Biochemist: What stands out on this target is a tryptophan on one of its helices, a broad aromatic surface beside acidic and greasy neighbours. The target is a DUF3467 domain-containing protein from Actinomycetota, and the binder is a 66-residue minibinder.
Target: MTRVRPRPSPNGGSLARMSDHAAHEAIPDRRISLDMPADLEAGVYANFVAIWHDAESFTLDFATTTRPPQPAEDPNTGERFLNTPAKVVARVKIPPSQVFEIMKALERQLSAWESETGKASRE
Starting binder: MDENAAMFFVAQILLKLVEALEQYAESGDIGEENKELAEEFRKPGTKEYMRRMAERMKRIMREARR

Computed backbone of the complex, before any changes:
């Protein structure tokens, strides 16, 4: 006879273990599961963002620059500057309640990146 | 994207988010369901956090351009 696994019997409180855990939780924690569609996995490149809002949402327009900077002049003030054309590659709309959470998540990742590399802000 | 350019862009995102939140909290352009949230953003503790964030991000952007 191959292995009859004399198992560790259920620990003390086996009946409580089976039903007790489920019965004692009044409200389960909510979690978000991410599913990554294959056609989105590569992502899109962006090196610029424009952020604006209305009463209902914040909009992040992620863009990529398309041409070298070009000379330009403000028609109202005469100020000369360089204009860099860019094309929006992704528009993301977020509820206002999530903006602060996004800020905190980005700050945590930036701090972690700085700590892990130690040299990111140096030559 | 090199490391300095990446840090510059992340800092730019964060700085722009701070600026947009400040405008939202002080504007009259707020949906009814978000008025309590806007009031939360006006609290001194939250304003101080955002001020510190903006200063840190501005410093990162300056250093990344060196």
């Amino acid at each position: 006879m191959t292995r009859v696994r004399p198992r560790p019997s259920p620990n003390g409180g086996s009946l409580a273990r089976m039903s007790d855990h489920a019965a004692h939780e009044a409200i389960p924690d909510r979690r978000i599961s991410l599913d990554m569609p294959a056609d989105l996995e590569a992502g899109v490149y962006a090196n610029f963002v424009a952020i604006w809002h209305d009463a209902e949402s914040f909009t992040l327009d992620f863009a990529t620059t398309t041409r070298p900077p070009q000379p330009a002049e403000d028609p109202n003030t005469g100020e000369r500057f360089l204009n860099t054309p860019a094309k929006v590659v992704a528009r993301v709309k977020i509820p206002p309640s999530q903006v602060f959470e996004i800020m905190k998540a980005l700050e945590r990742q930036l701090s972690a990146w700085e700590s892990e590399t130690g040299k990111a802000s140096r030559e | 994207m090199d490391e300095n350019a990446a840090m510059f862009f992340v800092a730019q995102i964060l700085l722009k988010l701070v600026e947009a939140l400040e405008q939202y909290a002080e504007s009259g352009d707020i949906g009814e369901e978000n008025k309590e949230l806007a009031e939360e953003f006006r609290k001194p503790g939250t304003k101080e956090y955002m001020r510190r964030m903006a200063e840190r991000m501005k410093r990162i952007m300056r250093e990344a351009r060196r």
How does the starting design meet that tryptophan, and how firm is the evidence?

Structural biologist: It is the target's Trp113, and the binder's Glu3 and Met7 lie against it. Binder helix 1 runs on between the target's helices and its strand around Val49 and Ile51, while binder helix 3 covers Phe100, Glu107 and Leu110. Every structure and outcome here is a computed prediction; nothing has been measured.

Biochemist: Take L14A, K16Q, A20F and I60N together. Leu14 sits on the target's Met103 and Leu106, Lys16 hydrogen-bonds to the backbone of Val49 and rests on Ile51, Ala20 touches Phe58, and Ile60 only grazes Leu110 and Glu114. What happens?

Structural biologist: This mutant underperforms in silico by a wide margin, so the starting design remains the running best. The model finds no reliable placement for the binder, so there are no new contacts to read. Losing greasy bulk at position 14 may contribute, but four mutations came together.

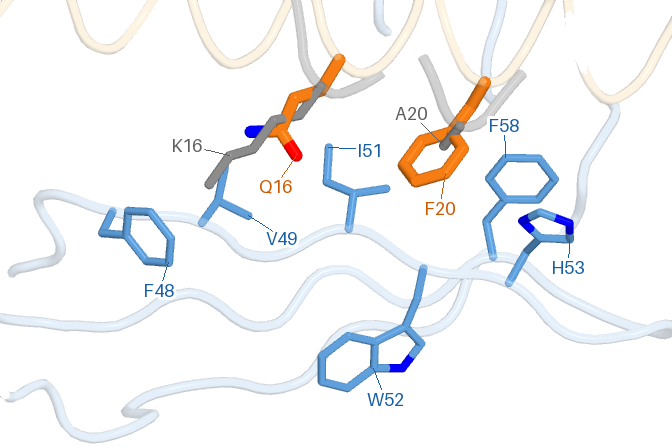
A20F and K16Q with the target's Phe48, Val49, Ile51, Trp52, His53 and Phe58; old side chains are gray, new ones orange and target residues blue. Dashes in these pictures mark polar contacts in a single prediction; a bond that most other predictions lack is treated as absent in the text.

Biochemist: Now N4D, F9H, V10N and Q23R. Phe9 covers the target's Ala46, Asn47, Phe48 and Val49, and Val10 sits on Leu110. Asn4 has no steady contact, and Gln23 just brushes His53.

Structural biologist: Far behind the running best, this one clearly underperforms in silico. The new His9 keeps only Asn47, with a hydrogen bond to its backbone, and Asn10 merely skims Leu110. Asp4 and Arg23 make only marginal contacts, and Lys16 loses its bond to Val49. Probably, polar side chains are a poor trade for greasy ones on this apolar patch.

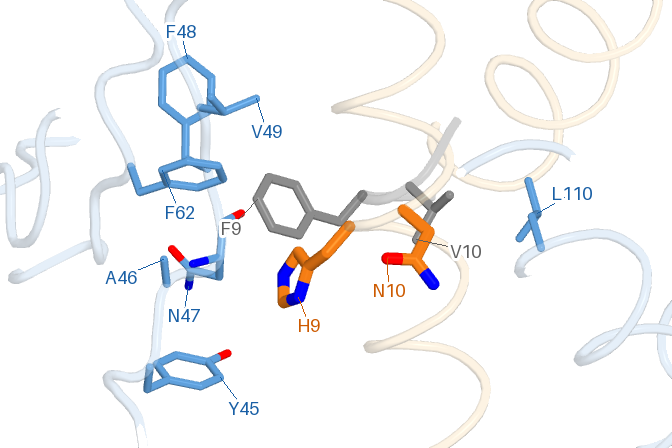
F9H and V10N beside the target's Tyr45, Ala46, Asn47, Phe48, Val49, Phe62 and Leu110.

Biochemist: And I13K alone? Ile13 packs against the target's Val49 and Leu106.

Structural biologist: That single mutation is enough to make the design underperform in silico by a large margin, with no trustworthy pose. The likely reason is a positive charge placed where the surroundings are greasy.

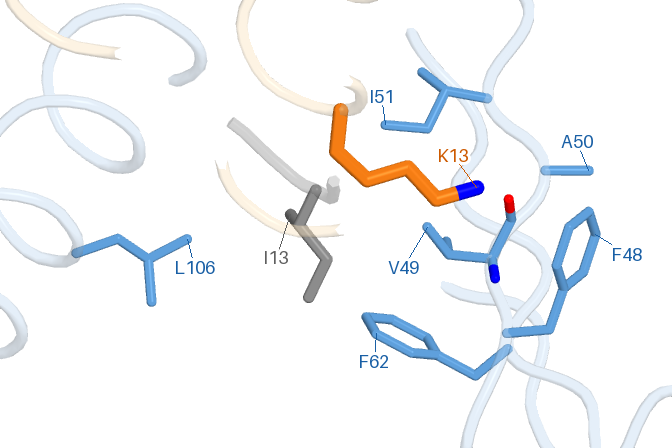
I13K, laid onto the earlier design's pose, with the target's Phe48, Val49, Ala50, Ile51, Phe62 and Leu106.

Biochemist: What about E3Q, V10I, I13M and M53H? In the running best, Glu3 touches the target's Trp113, Val10 Leu110, Ile13 Val49 and Leu106, and Met53 Glu107.

Structural biologist: It underperforms in silico, again heavily, yet the contacts don't show why. Gln3 and Ile10 keep their partners, Met13 adds Phe62, and the binder's new His53 hydrogen-bonds to Glu107. Ile60 gains Glu114, and the only listed loss is Phe9's contact with Ala46.

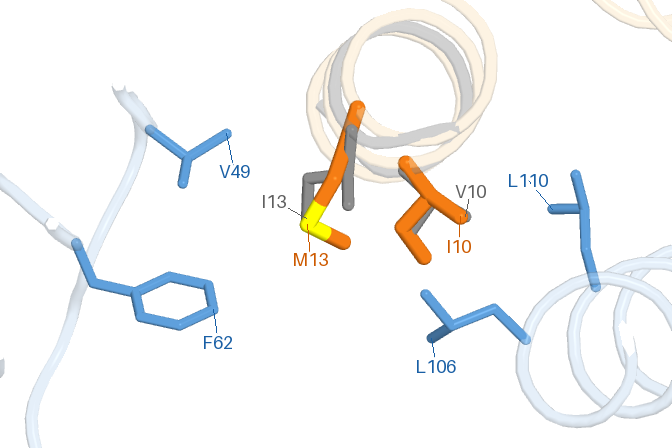
I13M and V10I with the target's Val49, Phe62, Leu106 and Leu110.

Biochemist: Consider Y24F. Tyr24 lies against the target's His53, Phe58 and Pro96.

Structural biologist: The mutant matches the running best in silico, which stays in place. Phe24 holds the same three residues. Since Tyr24's hydroxyl had no hydrogen bond to the target, removing it plausibly costs little.

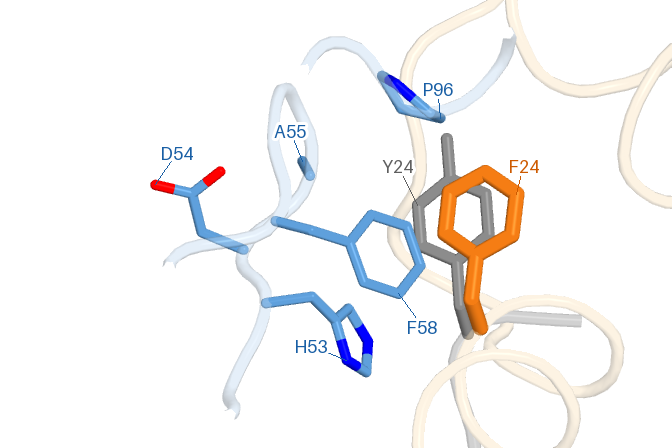
Y24F with the target's His53, Asp54, Ala55, Phe58 and Pro96.

Biochemist: E33Q, then. Glu33 sits near the target's Glu56, like charge facing like.

Structural biologist: No real change: it performs on a par with the running best in silico and isn't carried forward. Gln33 only grazes Ala55 and Glu56, so the repulsion it relieves was probably weak.

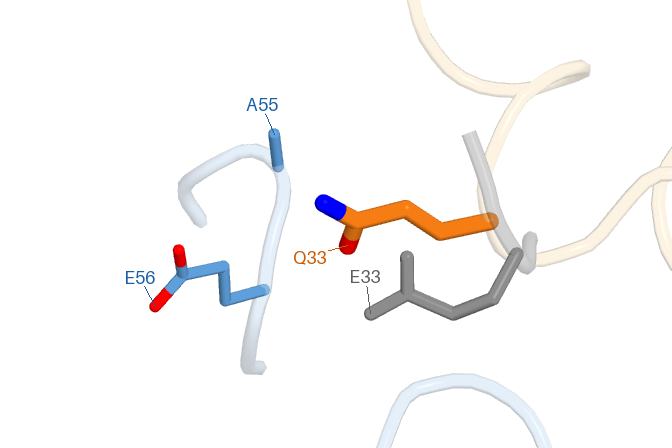
E33Q near the target's Ala55 and Glu56.

Biochemist: How does V18I fare? Val18 only skims the target's Met103.

Structural biologist: It too matches the running best in silico, without displacing it. Ile18 now packs on Met103, Met53 joins it there, and Ile60 reaches Leu110. The added greasy contact seems to be worth little here.

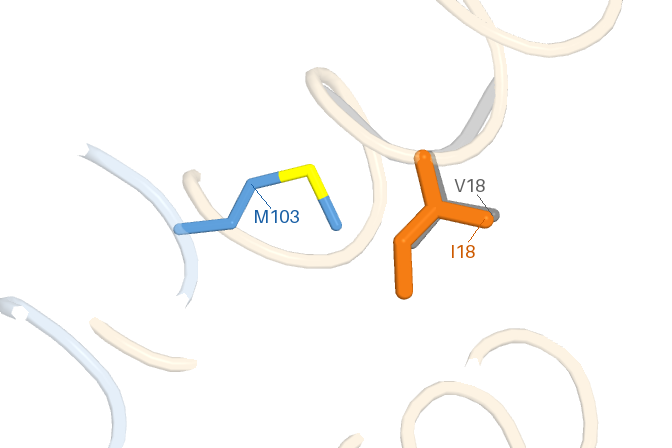
V18I beside the target's Met103.

Biochemist: Next, L21E, N34M, Y49I and R66E. Leu21 packs on the target's Val99. Asn34 hydrogen-bonds to the backbone of Ala55 and touches Pro96, Tyr49 packs on Phe100 and hydrogen-bonds to Glu107, and Arg66 touches nothing steadily.

Structural biologist: By a wide margin, this mutant underperforms in silico. Glu21 hardly meets Val99 or Phe58, Met34 keeps Pro96 but loses the hydrogen bond, and Ile49 has no steady contact. Glu66 is as idle as Arg66 was. Small gains by Met7 on Leu110 and Leu17 on Ile102 don't compensate. A charge beside Val99 is one plausible cause among several.

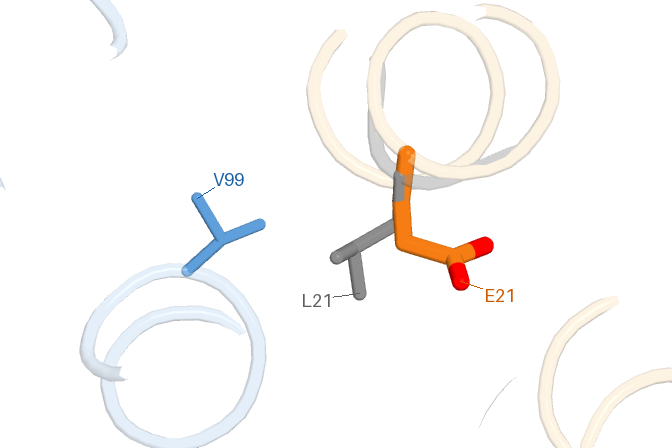
L21E at the target's Val99, with the old binder laid onto the new pose.

Biochemist: Back to position 24, with Y24W. The tyrosine there touches the target's His53, Phe58 and Pro96.

Structural biologist: Y24W outperforms the design it came from in silico and becomes the running best, so Trp24 is carried forward. It keeps all three partners, adds Ala55 and hydrogen-bonds to that residue's backbone; Met53 also gains Met103. The larger aromatic surface and the new hydrogen bond likely both help.

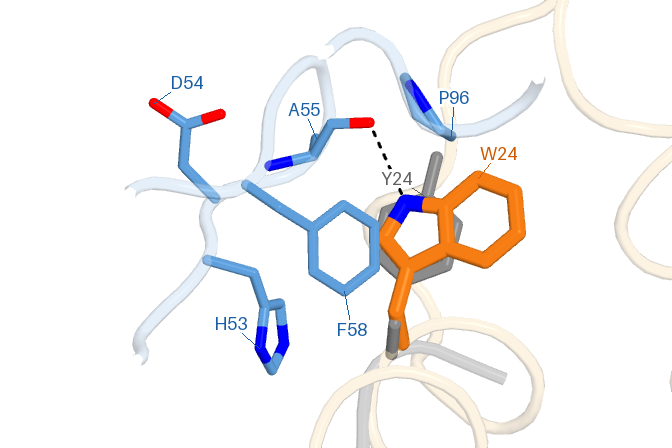
Y24W with the target's His53, Asp54, Ala55, Phe58 and Pro96.

Biochemist: On that background, M1E, A20R, Q23M and R56W. Met1 touches the target's Tyr45, Ala20 Phe58, and Gln23 barely His53. Arg56 forms salt bridges with Glu107 and Glu114 and hydrogen-bonds to Ser111.

Structural biologist: The result underperforms in silico, plainly though not drastically. Glu1 loses Tyr45 and Met23 still only brushes His53. Arg20 gains a good deal: it packs on Ile51, Trp52, His53 and Phe58, with hydrogen bonds to Ile51's backbone and to His53. Trp56 covers Glu107, Leu110, Ser111 and Glu114 and hydrogen-bonds to Glu114, but its salt bridges are gone. That lost charge pairing may outweigh the gains.

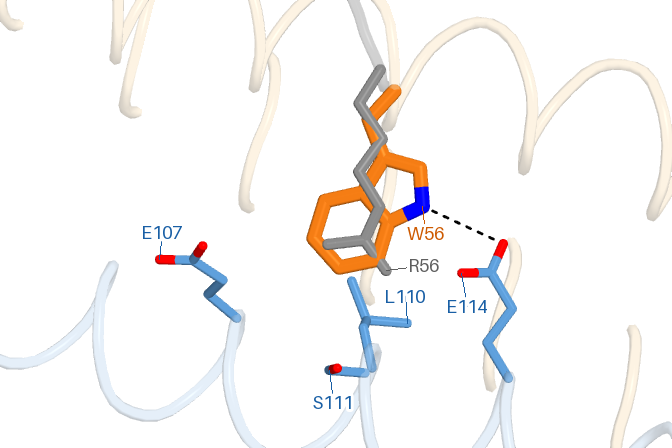
R56W with the target's Glu107, Leu110, Ser111 and Glu114.

Biochemist: And L14F, Y49I, R56F and I60T? Leu14 now touches the target's Met103, Leu106 and Glu107. Tyr49 has Phe100 and a hydrogen bond to Glu107, Arg56 has its salt bridges to Glu107 and Glu114, and Ile60 grazes Leu110 and Glu114.

Structural biologist: Compared with the running best, it underperforms in silico, again by a plain margin. Phe14 gives up Glu107, Ile49 loses all steady contact, and Phe56 packs where the arginine was but cannot pair with the acids. Thr60 does gain Leu110 and a hydrogen bond to Glu114. Losing the positive charge at 56 is a reasonable suspect, not a proven one.

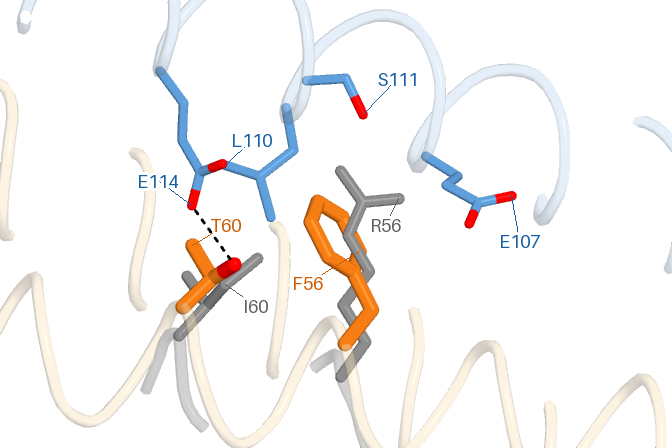
R56F and I60T with the target's Glu107, Leu110, Ser111 and Glu114, the old binder laid onto the new pose.

Biochemist: Try V10M, A20Q, F41N and A64L. Val10 sits on the target's Leu106 and Leu110, Ala20 on Phe58 and Phe41 on Phe100, while Ala64 has no steady contact.

Structural biologist: This mutant outperforms the running best in silico and replaces it, carrying all four mutations forward beside Trp24. Met10 adds Gln109, and Leu64 reaches Trp113. Gln20 packs on Ile51, Trp52 and Phe58 and hydrogen-bonds to the backbones of Ile51 and His53 and to the His53 side chain. Asn41 lets go of Phe100. Elsewhere, Glu3 hydrogen-bonds to Trp113 and Leu17 gains Val99 and Ile102, while Met7 loses Glu114 and Met53 loses Met103. Gln20's polar contacts may help, but nothing isolates them.

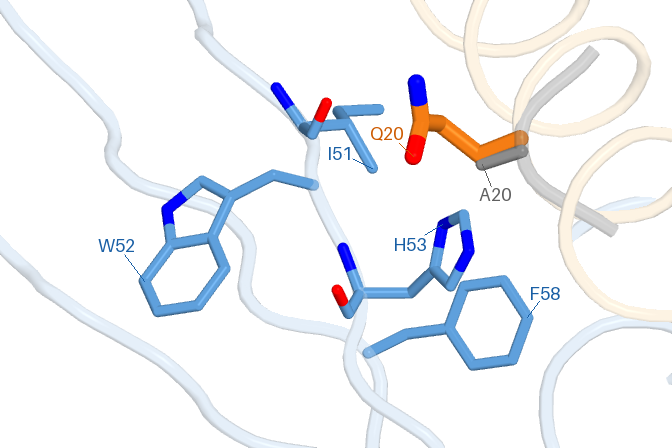
A20Q with the target's Ile51, Trp52, His53 and Phe58.

Biochemist: From there, A11M, D29A, N41R and Y49F. Ala11 grazes the target's Leu110, Asp29 grazes Ala55, Asn41 touches nothing steadily and Tyr49 packs on Phe100.

Structural biologist: It falls far short and underperforms in silico. Met11 now packs on Leu110 and Arg41 on Phe100, and Ala29 still only grazes Ala55. But Phe49 has no steady contact, Leu14 loses Glu107 and Leu17 loses Val99. The lost packing may matter, though the contacts can't say which mutation is to blame.

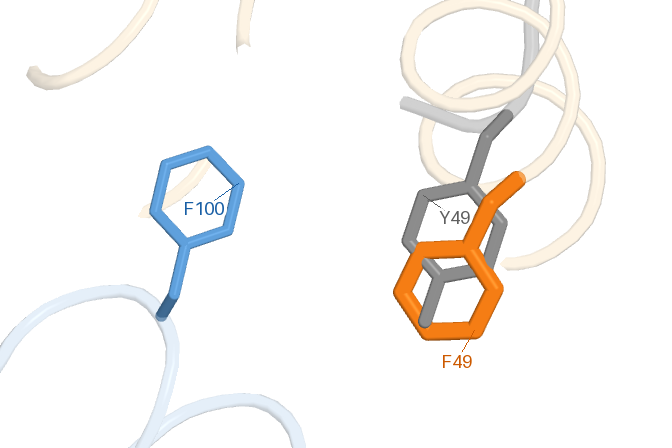
Y49F near the target's Phe100.

Biochemist: Does M7Y change anything? Met7 packs on the target's Leu110 and Trp113.

Structural biologist: Not overall; it matches the running best in silico, so Met7 stays. Tyr7 keeps both partners, adds Lys119 and Glu114, and hydrogen-bonds to the latter. Glu3 swaps its hydrogen bond to Trp113 for a salt bridge with Lys119, and Thr46 gains Phe100. Met10 loses Gln109 and Ile13 loses Leu106, so gains and losses probably cancel.

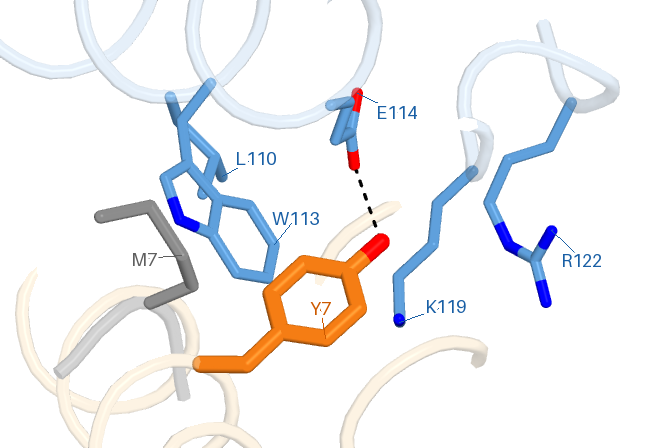
M7Y with the target's Leu110, Trp113, Glu114, Lys119 and Arg122.

Biochemist: What of M1I, A11S, L17Q and M57G? Leu17 is buried among the target's Ile51, Val99, Ile102 and Met103. Met1 touches Tyr45, Met57 packs on Leu110 and Ala11 skims it.

Structural biologist: The mutant underperforms in silico by a large margin, and its pose is too uncertain to yield contacts. A polar glutamine in Leu17's greasy surroundings is a likely contributor, though the other three mutations cloud the picture.

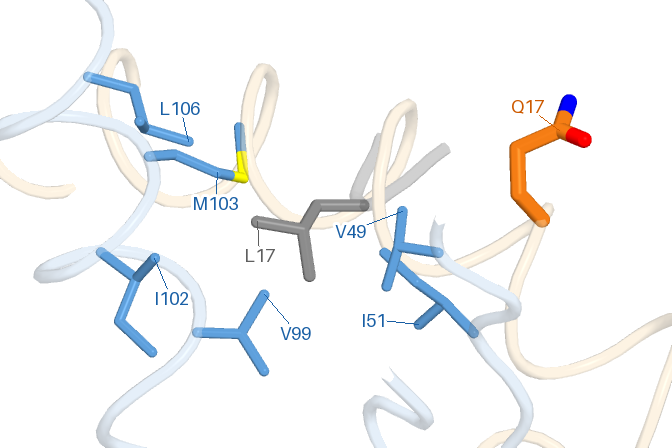
L17Q, laid onto the earlier design's pose, with the target's Val49, Ile51, Val99, Ile102, Met103 and Leu106.

Biochemist: And F9E, G31H, M50E and R59N? Phe9 covers the target's Ala46, Asn47, Phe48, Val49 and Phe62. Met50 packs on Phe100 and Met103, Arg59 grazes Glu114, and Gly31 has no steady contact.

Structural biologist: It underperforms in silico, far below the running best, and again no dependable pose emerges. Two negative charges placed on greasy surfaces are the probable problem, though their shares can't be separated.

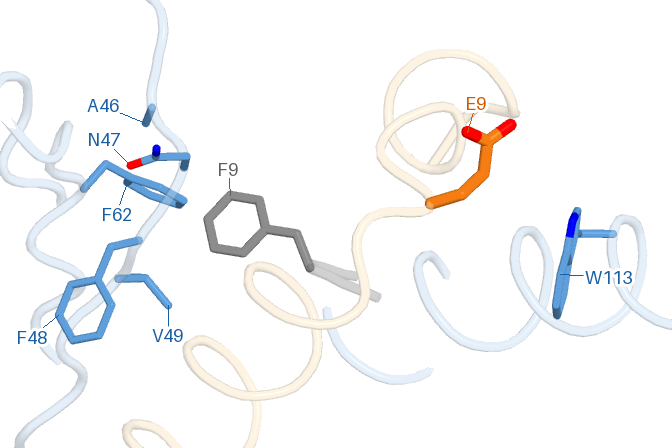
F9E, laid onto the earlier design's pose, with the target's Ala46, Asn47, Phe48, Val49, Phe62 and Trp113.

Biochemist: Which design stands at the end?

Structural biologist: The one carrying V10M, A20Q, Y24W, F41N and A64L, which outperforms the starting design in silico.
Final binder: MDENAAMFFMAQILLKLVEQLEQWAESGDIGEENKELAEENRKPGTKEYMRRMAERMKRIMRELRR

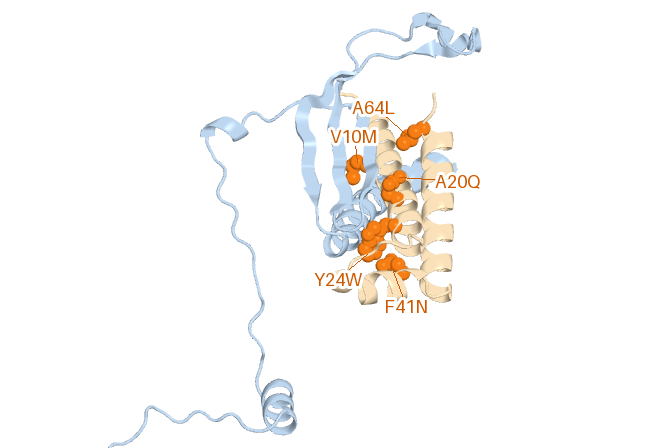
The whole final complex, target pale blue and binder pale orange, with the side chains that differ from the start as orange spheres.

Biochemist: So what does this target want from a binder?

Structural biologist: The predictions favor a greasy stripe along binder helix 1. Phe9, Ile13, Leu14, Leu17 and Leu21 face the target's Phe48, Val49, Ile51, Val99, Met103 and Leu106. Keep charge out of it: I13K fails alone, while the polar or charged swaps at 9, 17 and 21 fail only in company. Greasiness alone isn't a guarantee, since mutants with Met13 or Phe14 also fall behind, for reasons not isolated.

Position 24 wants a broad aromatic. Tryptophan is favored on its own evidence, while tyrosine and phenylalanine come out equal. Methionine at 10 and glutamine at 20 belong to a favored group, but their separate worth is unknown.

On helix 3, the predictions favor keeping Arg56 opposite the target's Glu107 and Glu114, and Tyr49 against Phe100. Every mutant that replaces either one falls behind, always alongside other mutations. Positions 7, 18 and 33 tolerate the single changes tried, so they look like poor places to seek large gains.